# Designing a Nanobody Against a Helical Bacterial Protein

The most distinctive residue of this site is a glutamate. It sits on a helical surface that is otherwise rich in greasy side chains, so a binder has to satisfy a negative charge and cover nonpolar ground at once. The target is a DUF5082 domain-containing protein from Bacillus, and the binder is a nanobody, a single antibody domain that makes most of its contacts through three loops, CDR1, CDR2 and CDR3.

Target sequence: MDFGHKIKLARNGISHELKYVEEKMSRLEKARQDIQKEQQISAGEIDQIMKPELGIHWTGERAEDFFDECDSAHTAMYHVVHDEYEGYMHSIQVQLMTLKAEKAGLLFEQQAVMSAQELLEKGEAAVHLLEHKVEQFRKWIF

Starting nanobody sequence: EVQLVESGGGVVQPGGSLRLSCVASRIPFRTYIMAWYRQTPGNQRDWLATIFSFGLSFYADSVKGRFTVSRDNAKNTVYLQMNSLRPEDTALYYCRDSPLGYWGQGTLVTVSS

A model of the two together, with the target as the first chain:
């Protein structure tokens, strides 16, 4: 397999992987936004359920027991809305960080392939020239 | 923190073979270019080989046909198979995480009678 053919295979492989990573990142970001919206909607619905209107004559031990049960239900539902959704948000953030690092590796490979193509017409496949590109790419990412 | 640990170095006679390994941790190894270098005392590190995430590899002229770089993404490991070794291949061998620029501590290869 000649060098030019290897470069074409590399370009195609990098392009496919970048598309996959970018699509997954996009879906995760949309999921994050949808979860945040659902958390806000659910919190509002929980407040409406847990604040029933009672007549001014509803007092005594049964009224207190009813309010205690509502507070307990509100606490349990708050836990589902707040802690469970926050757990999902954290998991999404961790996955997004991982995908960003994977994308950085693919972008580095893409630049390395482009540099190798520039040298191809000179009959040189000197990938060691990547050192110069590595320093520039590292500065751009970090 | 990123760690690269080379192993497999040793003493071998001229014409012999060795296989070096480098295990990488805490990088997205699947998508990262990896490279091998070597260094003799008093000299700069010399590039030997580079391998892309998808297996495409490039070699310095001094080692073409004798050395082969490969990777196992499931084990986060890059290998250097060294054949037809010569006394001038005696050096400290390093792997490198090319995107981030981290180095391993090296593994010593000595080729002598």
């Amino acid at each position: 397999m000649d060098f030019g053919h290897k470069i074409k295979l590399a370009r195609n492989g990098i392009s496919h992987e970048l598309k996959y990573v970018e699509e997954k990142m996009s879906r995760l970001e949309k999921a994050r936004q949808d979860i945040q919206k659902e958390q806000q909607i659910s919190a509002g619905e929980i407040d409406q359920i847990m604040k029933p209107e009672l007549g001014i004559h509803w007092t005594g031990e049964r009224a207190e027991d009813f309010f205690d049960e509502c507070d307990s239900a509100h606490t349990a539902m708050y836990h589902v809305v707040h802690d469970e959704y926050e757990g999902y948000m954290h998991s999404i953030q961790v996955q997004l960080m991982t995908l960003k690092a994977e994308k950085a590796g693919l972008l580095f490979e893409q630049q390395a392939v482009m540099s190798a193509q520039e040298l191809l017409e000179k009959g040189e496949a000197a990938v060691h020239l990547l050192e110069h590109k590595v320093e520039q790419f590292r500065k751009w990412i970090f | 923190e990123v760690q690269l640990v080379e192993s497999g170095g040793g003493v071998v006679q001229p014409g012999g073979s060795l296989r070096l390994s480098c295990v990488a941790s805490r990088i997205p190894f699947r998508t990262y270019i990896m490279a091998w270098y070597r260094q003799t005392p008093g000299n700069q590190r010399d590039w030997l080989a580079t391998i892309f995430s998808f297996g495409l590899s490039f070699y310095a002229d001094s080692v073409k046909g004798r050395f082969t770089v490969s990777r196992d993404n499931a084990k986060n490991t890059v290998y250097l198979q060294m054949n037809s070794l010569r006394p001038e291949d005696t050096a400290l061998y390093y792997c490198r995480d090319s995107p981030l620029g981290y180095w391993g501590q090296g593994t010593l290869v000595t080729v002598s009678s």

Residues are numbered sequentially along each chain. The structures and the outcomes below all come from a prediction model, not from measurement, and real binding may differ.

The glutamate is the target's Glu102. In the modelled starting complex, three CDR1 residues of the binder met it: Pro28 packed against it, Arg30 formed a salt bridge with it and with the target's Glu17, and Thr31 hydrogen-bonded to its backbone. Further along, the binder's Ser53 hydrogen-bonded to a second target glutamate, Glu109. The CDR2 residues Phe52, Phe54, Leu56 and Phe58 covered a mostly nonpolar stretch of helix, and CDR3 reached the target's Phe108 and Phe142.

Each design below was compared with the working design, meaning the best one found up to that point.

## Y32F + F54I

Two changes were made together. Tyr32, in CDR1, packed against the target's Gly105. Phe54, in CDR2, lay against the target's Ala10 and Ile14.

Carrying Y32F + F54I, the binder was predicted to bind better than the working design, and it took over that role. Phe32 kept the contact with Gly105, while Ile54 now rested on Ala10 and Gly13. The binder's Leu56 also gained packing against the target's Leu9. A smaller nonpolar side chain at position 54 may have suited the small residues beneath it, but the two changes were not separated, so neither can claim the gain.

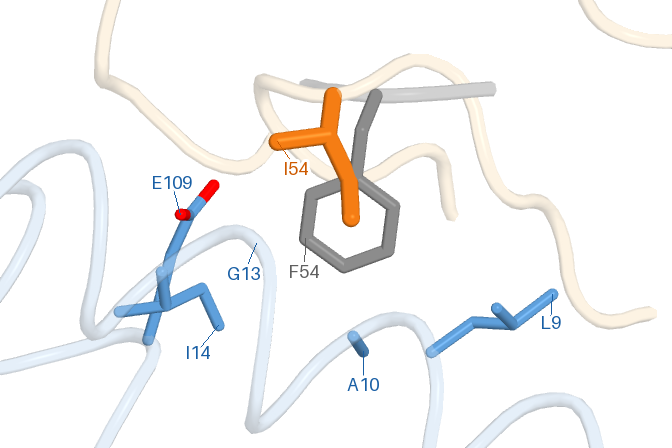
Close-up of F54I near the target's Leu9, Ala10, Gly13, Ile14 and Glu109, with the old side chain in gray, the new one in orange and the target's residues in blue. Here and below, any dashes link polar atoms that lie close in one sampled model; the discussion ignores those that don't recur across predictions.

## T31R

Thr31 of CDR1 hydrogen-bonded through its side chain to the backbone of the target's Glu102, and packed against Glu102 and Leu106.

Honestly, the T31R mutant looked like a large step backward in the predictions, and the working design stayed as it was. The model could not place Arg31 with any confidence, so there were no new contacts to read. Arginine's positive charge might seem welcome beside a glutamate, but its much greater size was probably hard to fit where a small threonine had been.

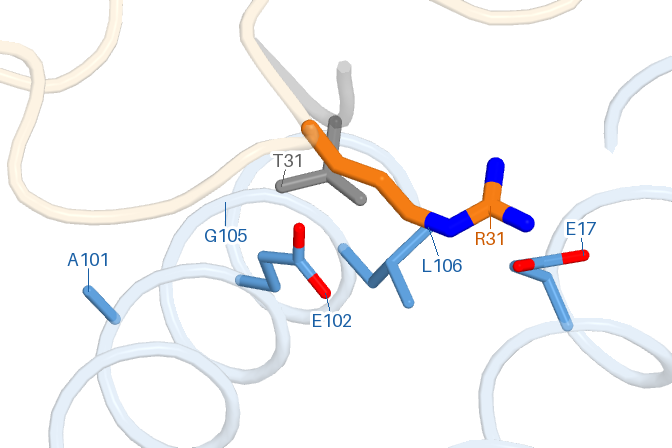
Close-up of T31R, laid onto the earlier design's pose, with the target's Glu17, Ala101, Glu102, Gly105 and Leu106.

## L56R

Leu56, in CDR2, packed against the target's Leu9 and Ala10, both nonpolar.

If I had to sum up the prediction for L56R in a word, it'd be "worse", and by a wide margin. The change was not kept. Arg56 had no reliable position in the model. A likely reason is that a long, charged side chain was a poor replacement for a greasy one over leucine and alanine.

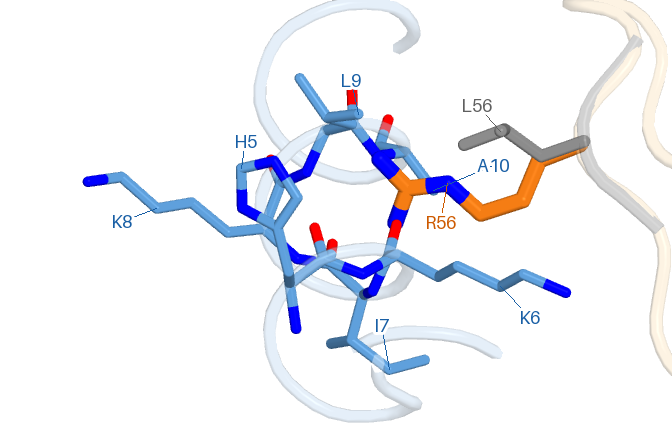
Close-up of L56R, laid onto the earlier design's pose, with the target's His5, Lys6, Ile7, Lys8, Leu9 and Ala10.

## F58M

Phe58, near the end of CDR2, packed against the target's Phe3, Lys6 and Ile7.

As long as F58M was included, the binder was expected to underperform the working design, which was therefore retained. Met58 still packed against Phe3 but no longer against Lys6 or Ile7. Nearby, the binder's Leu56 lost its contact with the target's Leu9, and the backbone of Ser57 lost its hydrogen bond to the target's Lys6. Methionine is nonpolar too, but it has no aromatic ring, and it seems not to have covered the same ground.

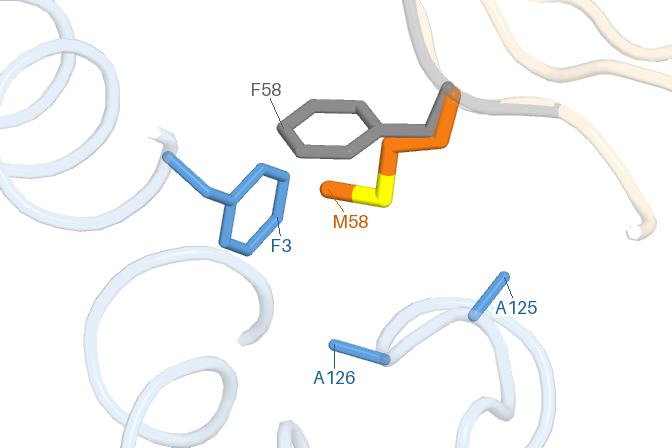
Close-up of F58M, with the old binder laid onto the new pose, beside the target's Phe3, Ala125 and Ala126.

## I54P

The Ile54 introduced earlier packed against the target's Ala10 and Gly13.

Let's talk about I54P. It was predicted to hurt binding to the target badly, and Ile54 was kept. The region around Pro54 could not be modelled with confidence. Proline is nonpolar, so greasiness alone was evidently not enough; its rigid ring may have disturbed the shape of the loop, though the model cannot confirm that.

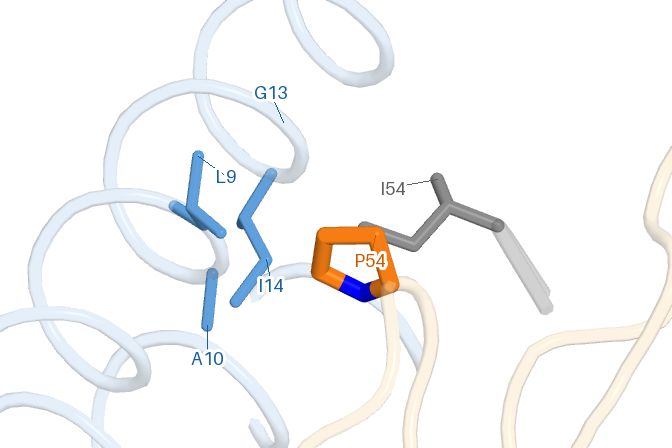
Close-up of I54P with the target's Leu9, Ala10, Gly13 and Ile14.

## F52Q

Phe52, in the middle of the CDR2 surface, packed against the target's Ile14, Glu109 and Val113.

Carrying F52Q, the binder was predicted to bind far worse than the working design, which went forward unchanged. Gln52 found no dependable pose. Glutamine is polar and lacks the ring, so it probably could not replace phenylalanine's packing against isoleucine and valine.

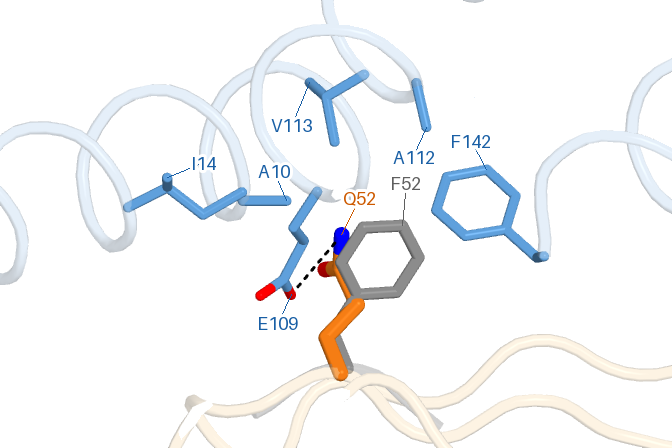
Close-up of F52Q with the target's Ala10, Ile14, Glu109, Ala112, Val113 and Phe142.

## T31V

This design returned to Thr31, with its side-chain hydrogen bond to the backbone of the target's Glu102 and its packing against Glu102 and Leu106. Valine is close to threonine in size but has no hydroxyl group.

Honestly, the T31V mutant looked like a step backward in the predictions, and threonine stayed. Val31 was not confidently placed. Because the two side chains are so alike in size, the likeliest loss is the hydrogen bond, which valine's side chain cannot make.

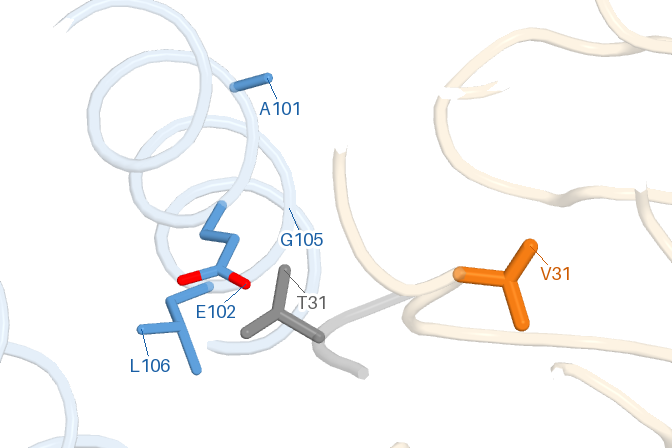
Close-up of T31V, laid onto the earlier design's pose, with the target's Ala101, Glu102, Gly105 and Leu106.

## F52H + S57Q

Two CDR2 changes were made together. Phe52 packed against the target's Ile14, Glu109 and Val113, and Ser57 hydrogen-bonded through its backbone to the target's Lys6.

If I had to sum up the prediction for F52H + S57Q in a word, it'd be "worse", again by a large margin. Neither change was adopted, and neither new residue settled into a trustworthy pose. Histidine keeps an aromatic ring but is more polar than phenylalanine, which may have counted against it on this greasy patch. The share owed to S57Q is unknown.

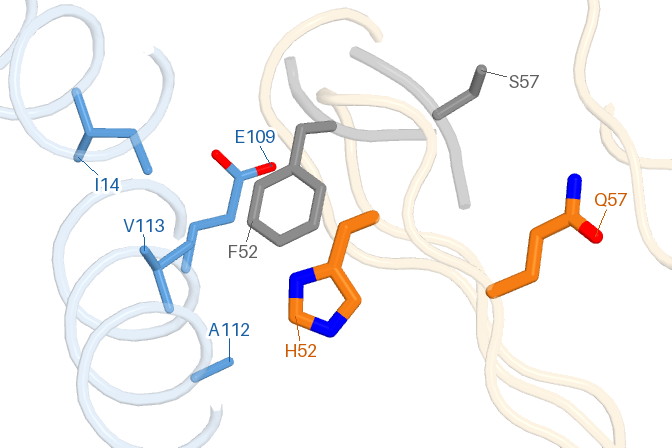
Close-up of F52H + S57Q with the target's Ile14, Glu109, Ala112 and Val113.

## S98E

Ser98, in CDR3, made only slight contact with the target's Phe108, Ile141 and Phe142.

As long as S98E was included, the binder was expected to outbind the working design, and the change was carried forward. The direct contacts do not explain this well, since Glu98 came near the target's Glu135, which has the same charge. The visible gains were next door: the binder's Pro99 and Leu100 both now packed against the target's Phe142. That added nonpolar contact may account for the improvement.

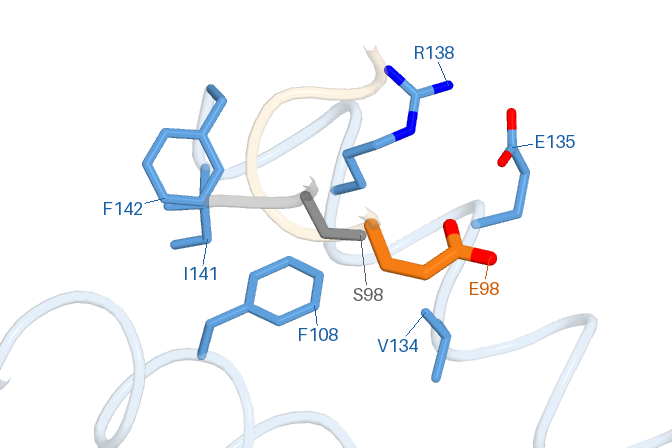
Close-up of S98E with the target's Phe108, Val134, Glu135, Arg138, Ile141 and Phe142.

## I54T

Ile54 still packed against the target's Ala10 and Gly13. Threonine is a little smaller and carries a polar hydroxyl.

Let's talk about I54T. It was predicted to hurt binding to the target, and isoleucine remained in place. Thr54 kept its contact with Gly13 but lost the one with Ala10. The simplest reading is that a more polar side chain gave up nonpolar contact here.

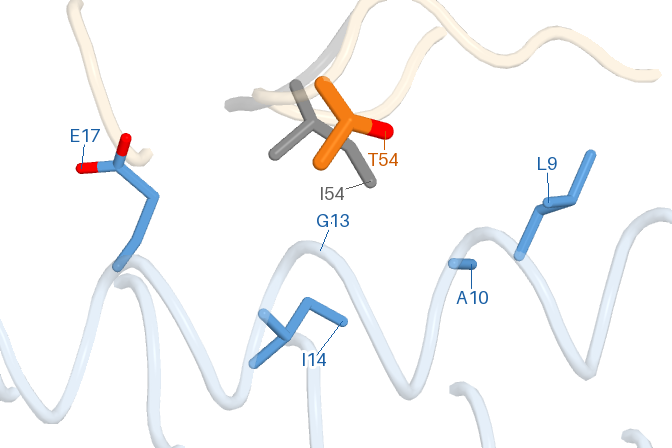
Close-up of I54T with the target's Leu9, Ala10, Gly13, Ile14 and Glu17.

## Y59R

Tyr59, just past Phe58 in CDR2, only grazed the target's Val127.

Carrying Y59R, the binder was predicted to bind about as well as the working design, so tyrosine was kept. Arg59 made no lasting contact with the target. With so little contact to lose, a small effect is unsurprising.

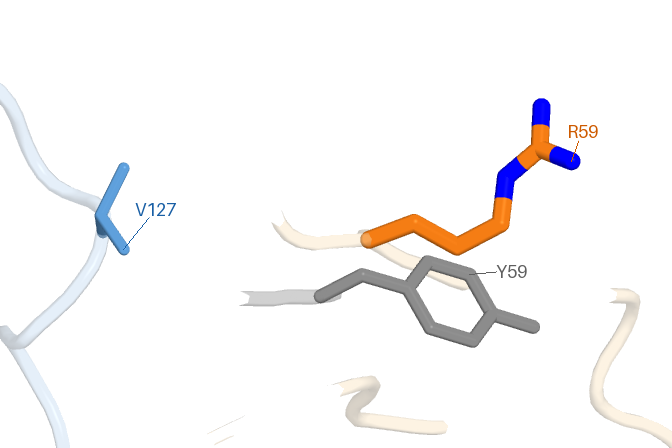
Close-up of Y59R with the target's Val127.

## F32L

Phe32, which had entered alongside F54I, packed against the target's Gly105.

Honestly, the F32L mutant looked like a big step backward in the predictions, and it was set aside. Leu32 made only faint contact with Gly105 and Glu109, and the binder's Pro99 shifted from the target's Phe142 to its Phe137. Tyrosine and phenylalanine had both packed against Gly105, so the flat aromatic ring is probably what this position needs; leucine is greasy but has none.

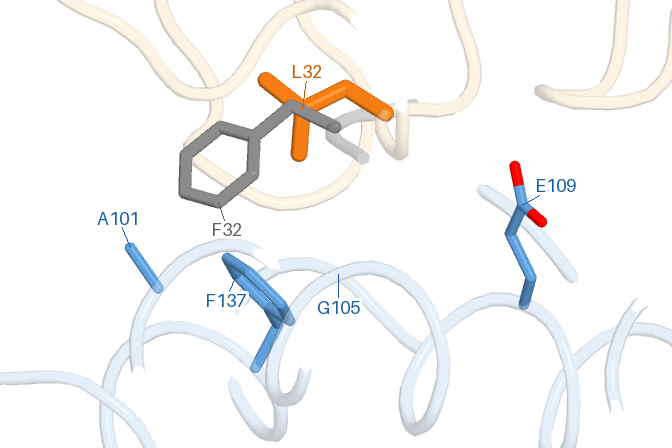
Close-up of F32L with the target's Ala101, Gly105, Glu109 and Phe137.

## T50D

Thr50, at the start of CDR2, had no steady contact with the target.

If I had to sum up the prediction for T50D in a word, it'd be "better", and by a large margin. Asp50 joined the working design. It touched the target's His128, Leu129 and Leu130 only lightly, but its neighbors gained more: the binder's Ile33 packed against Leu130, and its Phe52 and Phe58 both packed against Leu129. The benefit may have come through this extra nonpolar contact with the target's loop, though why aspartate brought it about is not clear from the contacts.

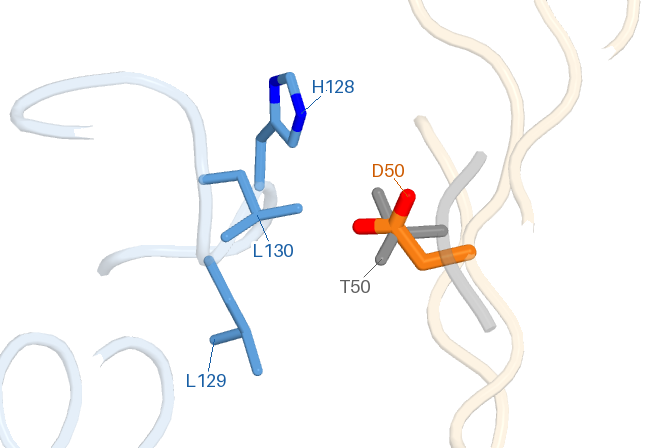
Close-up of T50D with the target's His128, Leu129 and Leu130.

## G101S

Gly101, in CDR3, lightly brushed the target's Arg138. Close by, the binder's Glu98 now formed a salt bridge with that same arginine.

As long as G101S was included, the binder was expected to underperform the working design, and glycine was retained. Ser101 touched Arg138 as lightly as before, but the salt bridge from Glu98 was gone, as was the packing of the binder's Pro99 against the target's Phe142. The binder's Arg96 also no longer sat close to the like-charged Arg138, which by itself should have helped. Losing the salt bridge and the nonpolar contact probably outweighed that.

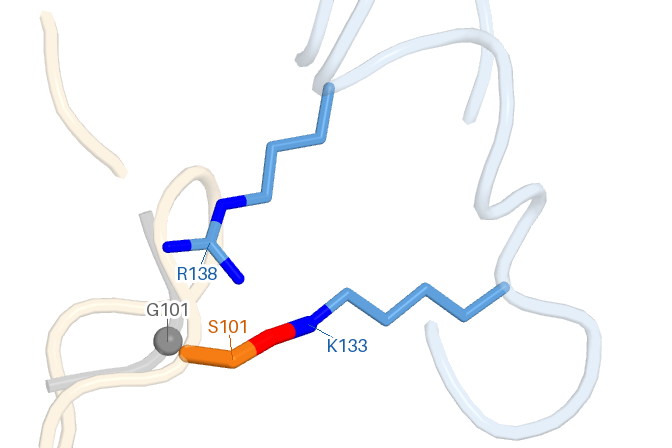
Close-up of G101S with the target's Lys133 and Arg138.

## F58E

Phe58 now packed against the target's Phe3, Lys6, Ile7 and Leu129. This change put a negative charge in place of the ring.

Let's talk about F58E. It was not predicted to change binding to the target noticeably, so phenylalanine stayed. Glu58 formed a salt bridge with Lys6, hydrogen-bonded to the backbone of Leu129 and Leu130, and packed against His128 and Leu129. In exchange, three of the binder's other contacts disappeared: Trp47 with the target's Val127, Phe52 with Val113, and Leu56 with Leu9. New polar contacts seem to have roughly paid for lost nonpolar ones.

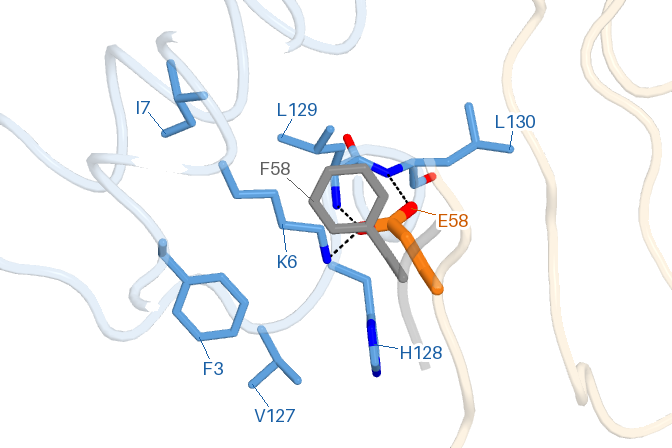
Close-up of F58E with the target's Phe3, Lys6, Ile7, Val127, His128, Leu129 and Leu130.

## S53E

Ser53, in CDR2, hydrogen-bonded to the target's Glu109 through both its backbone and its side chain.

Carrying S53E, the binder was predicted to bind far worse than the working design, which kept its serine. Glu53 could not be placed reliably. The probable cause is charge: a glutamate facing the target's Glu109 sets two negative groups against each other.

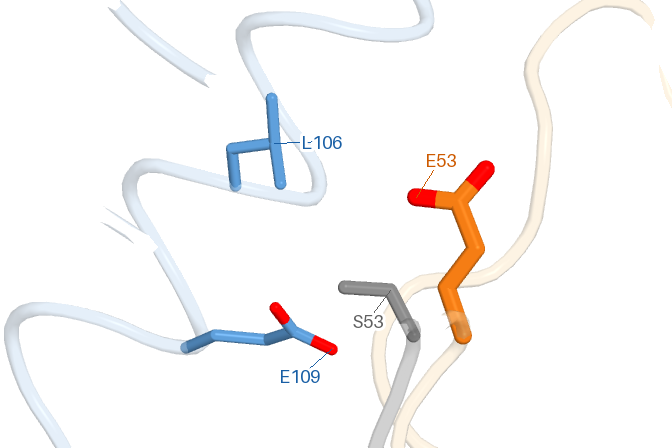
Close-up of S53E, laid onto the earlier design's pose, with the target's Leu106 and Glu109.

## The final design

The overall best was the design carrying Y32F, F54I, S98E and T50D, and it was predicted to bind far better than the starting nanobody.

Final nanobody sequence: EVQLVESGGGVVQPGGSLRLSCVASRIPFRTFIMAWYRQTPGNQRDWLADIFSIGLSFYADSVKGRFTVSRDNAKNTVYLQMNSLRPEDTALYYCRDEPLGYWGQGTLVTVSS

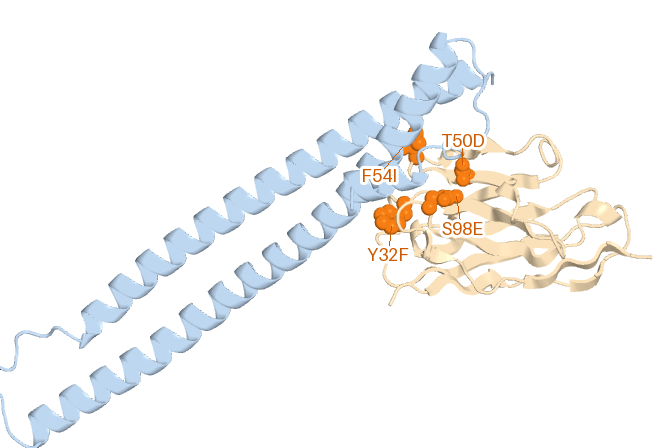
The whole final complex, with the target in pale blue, the binder in pale orange and the side chains that differ from the start as orange spheres.

## What this target wants from a binder

The predictions favor a binder that treats the site as a greasy surface edged with charge. In CDR2, position 52 appears to need phenylalanine, packed against the target's Ile14, Val113 and Leu129; glutamine fared badly there, as did histidine, though only in company with S57Q. Position 54 favors isoleucine over threonine or proline, while its advantage over phenylalanine was seen only together with Y32F. Position 56 favors leucine, and arginine is best avoided. Position 58 is more open: phenylalanine beat methionine, but glutamate, able to pair with the target's Lys6, matched it in the later design.

Around the two glutamates, the predictions favor small side chains that can hydrogen-bond. Threonine at 31 suits the backbone of Glu102, where valine and arginine both lost ground, and serine at 53 suits Glu109, where another negative charge should be avoided. The binder's Arg30, never varied, supplied the positive charge for Glu17 and Glu102. Position 32 favors an aromatic ring against Gly105, not leucine.

Toward the target's loop and its far end, aspartate at 50 and glutamate at 98 were both favored. Glu98 paired with the target's Arg138 in the final model, and glycine at 101 seems to help preserve that arrangement. Position 59 mattered little when changed to arginine.

The broader lesson is to read a change through its neighbors as well as its own contacts. T50D and S98E touched little themselves when introduced, yet the predicted packing around them improved.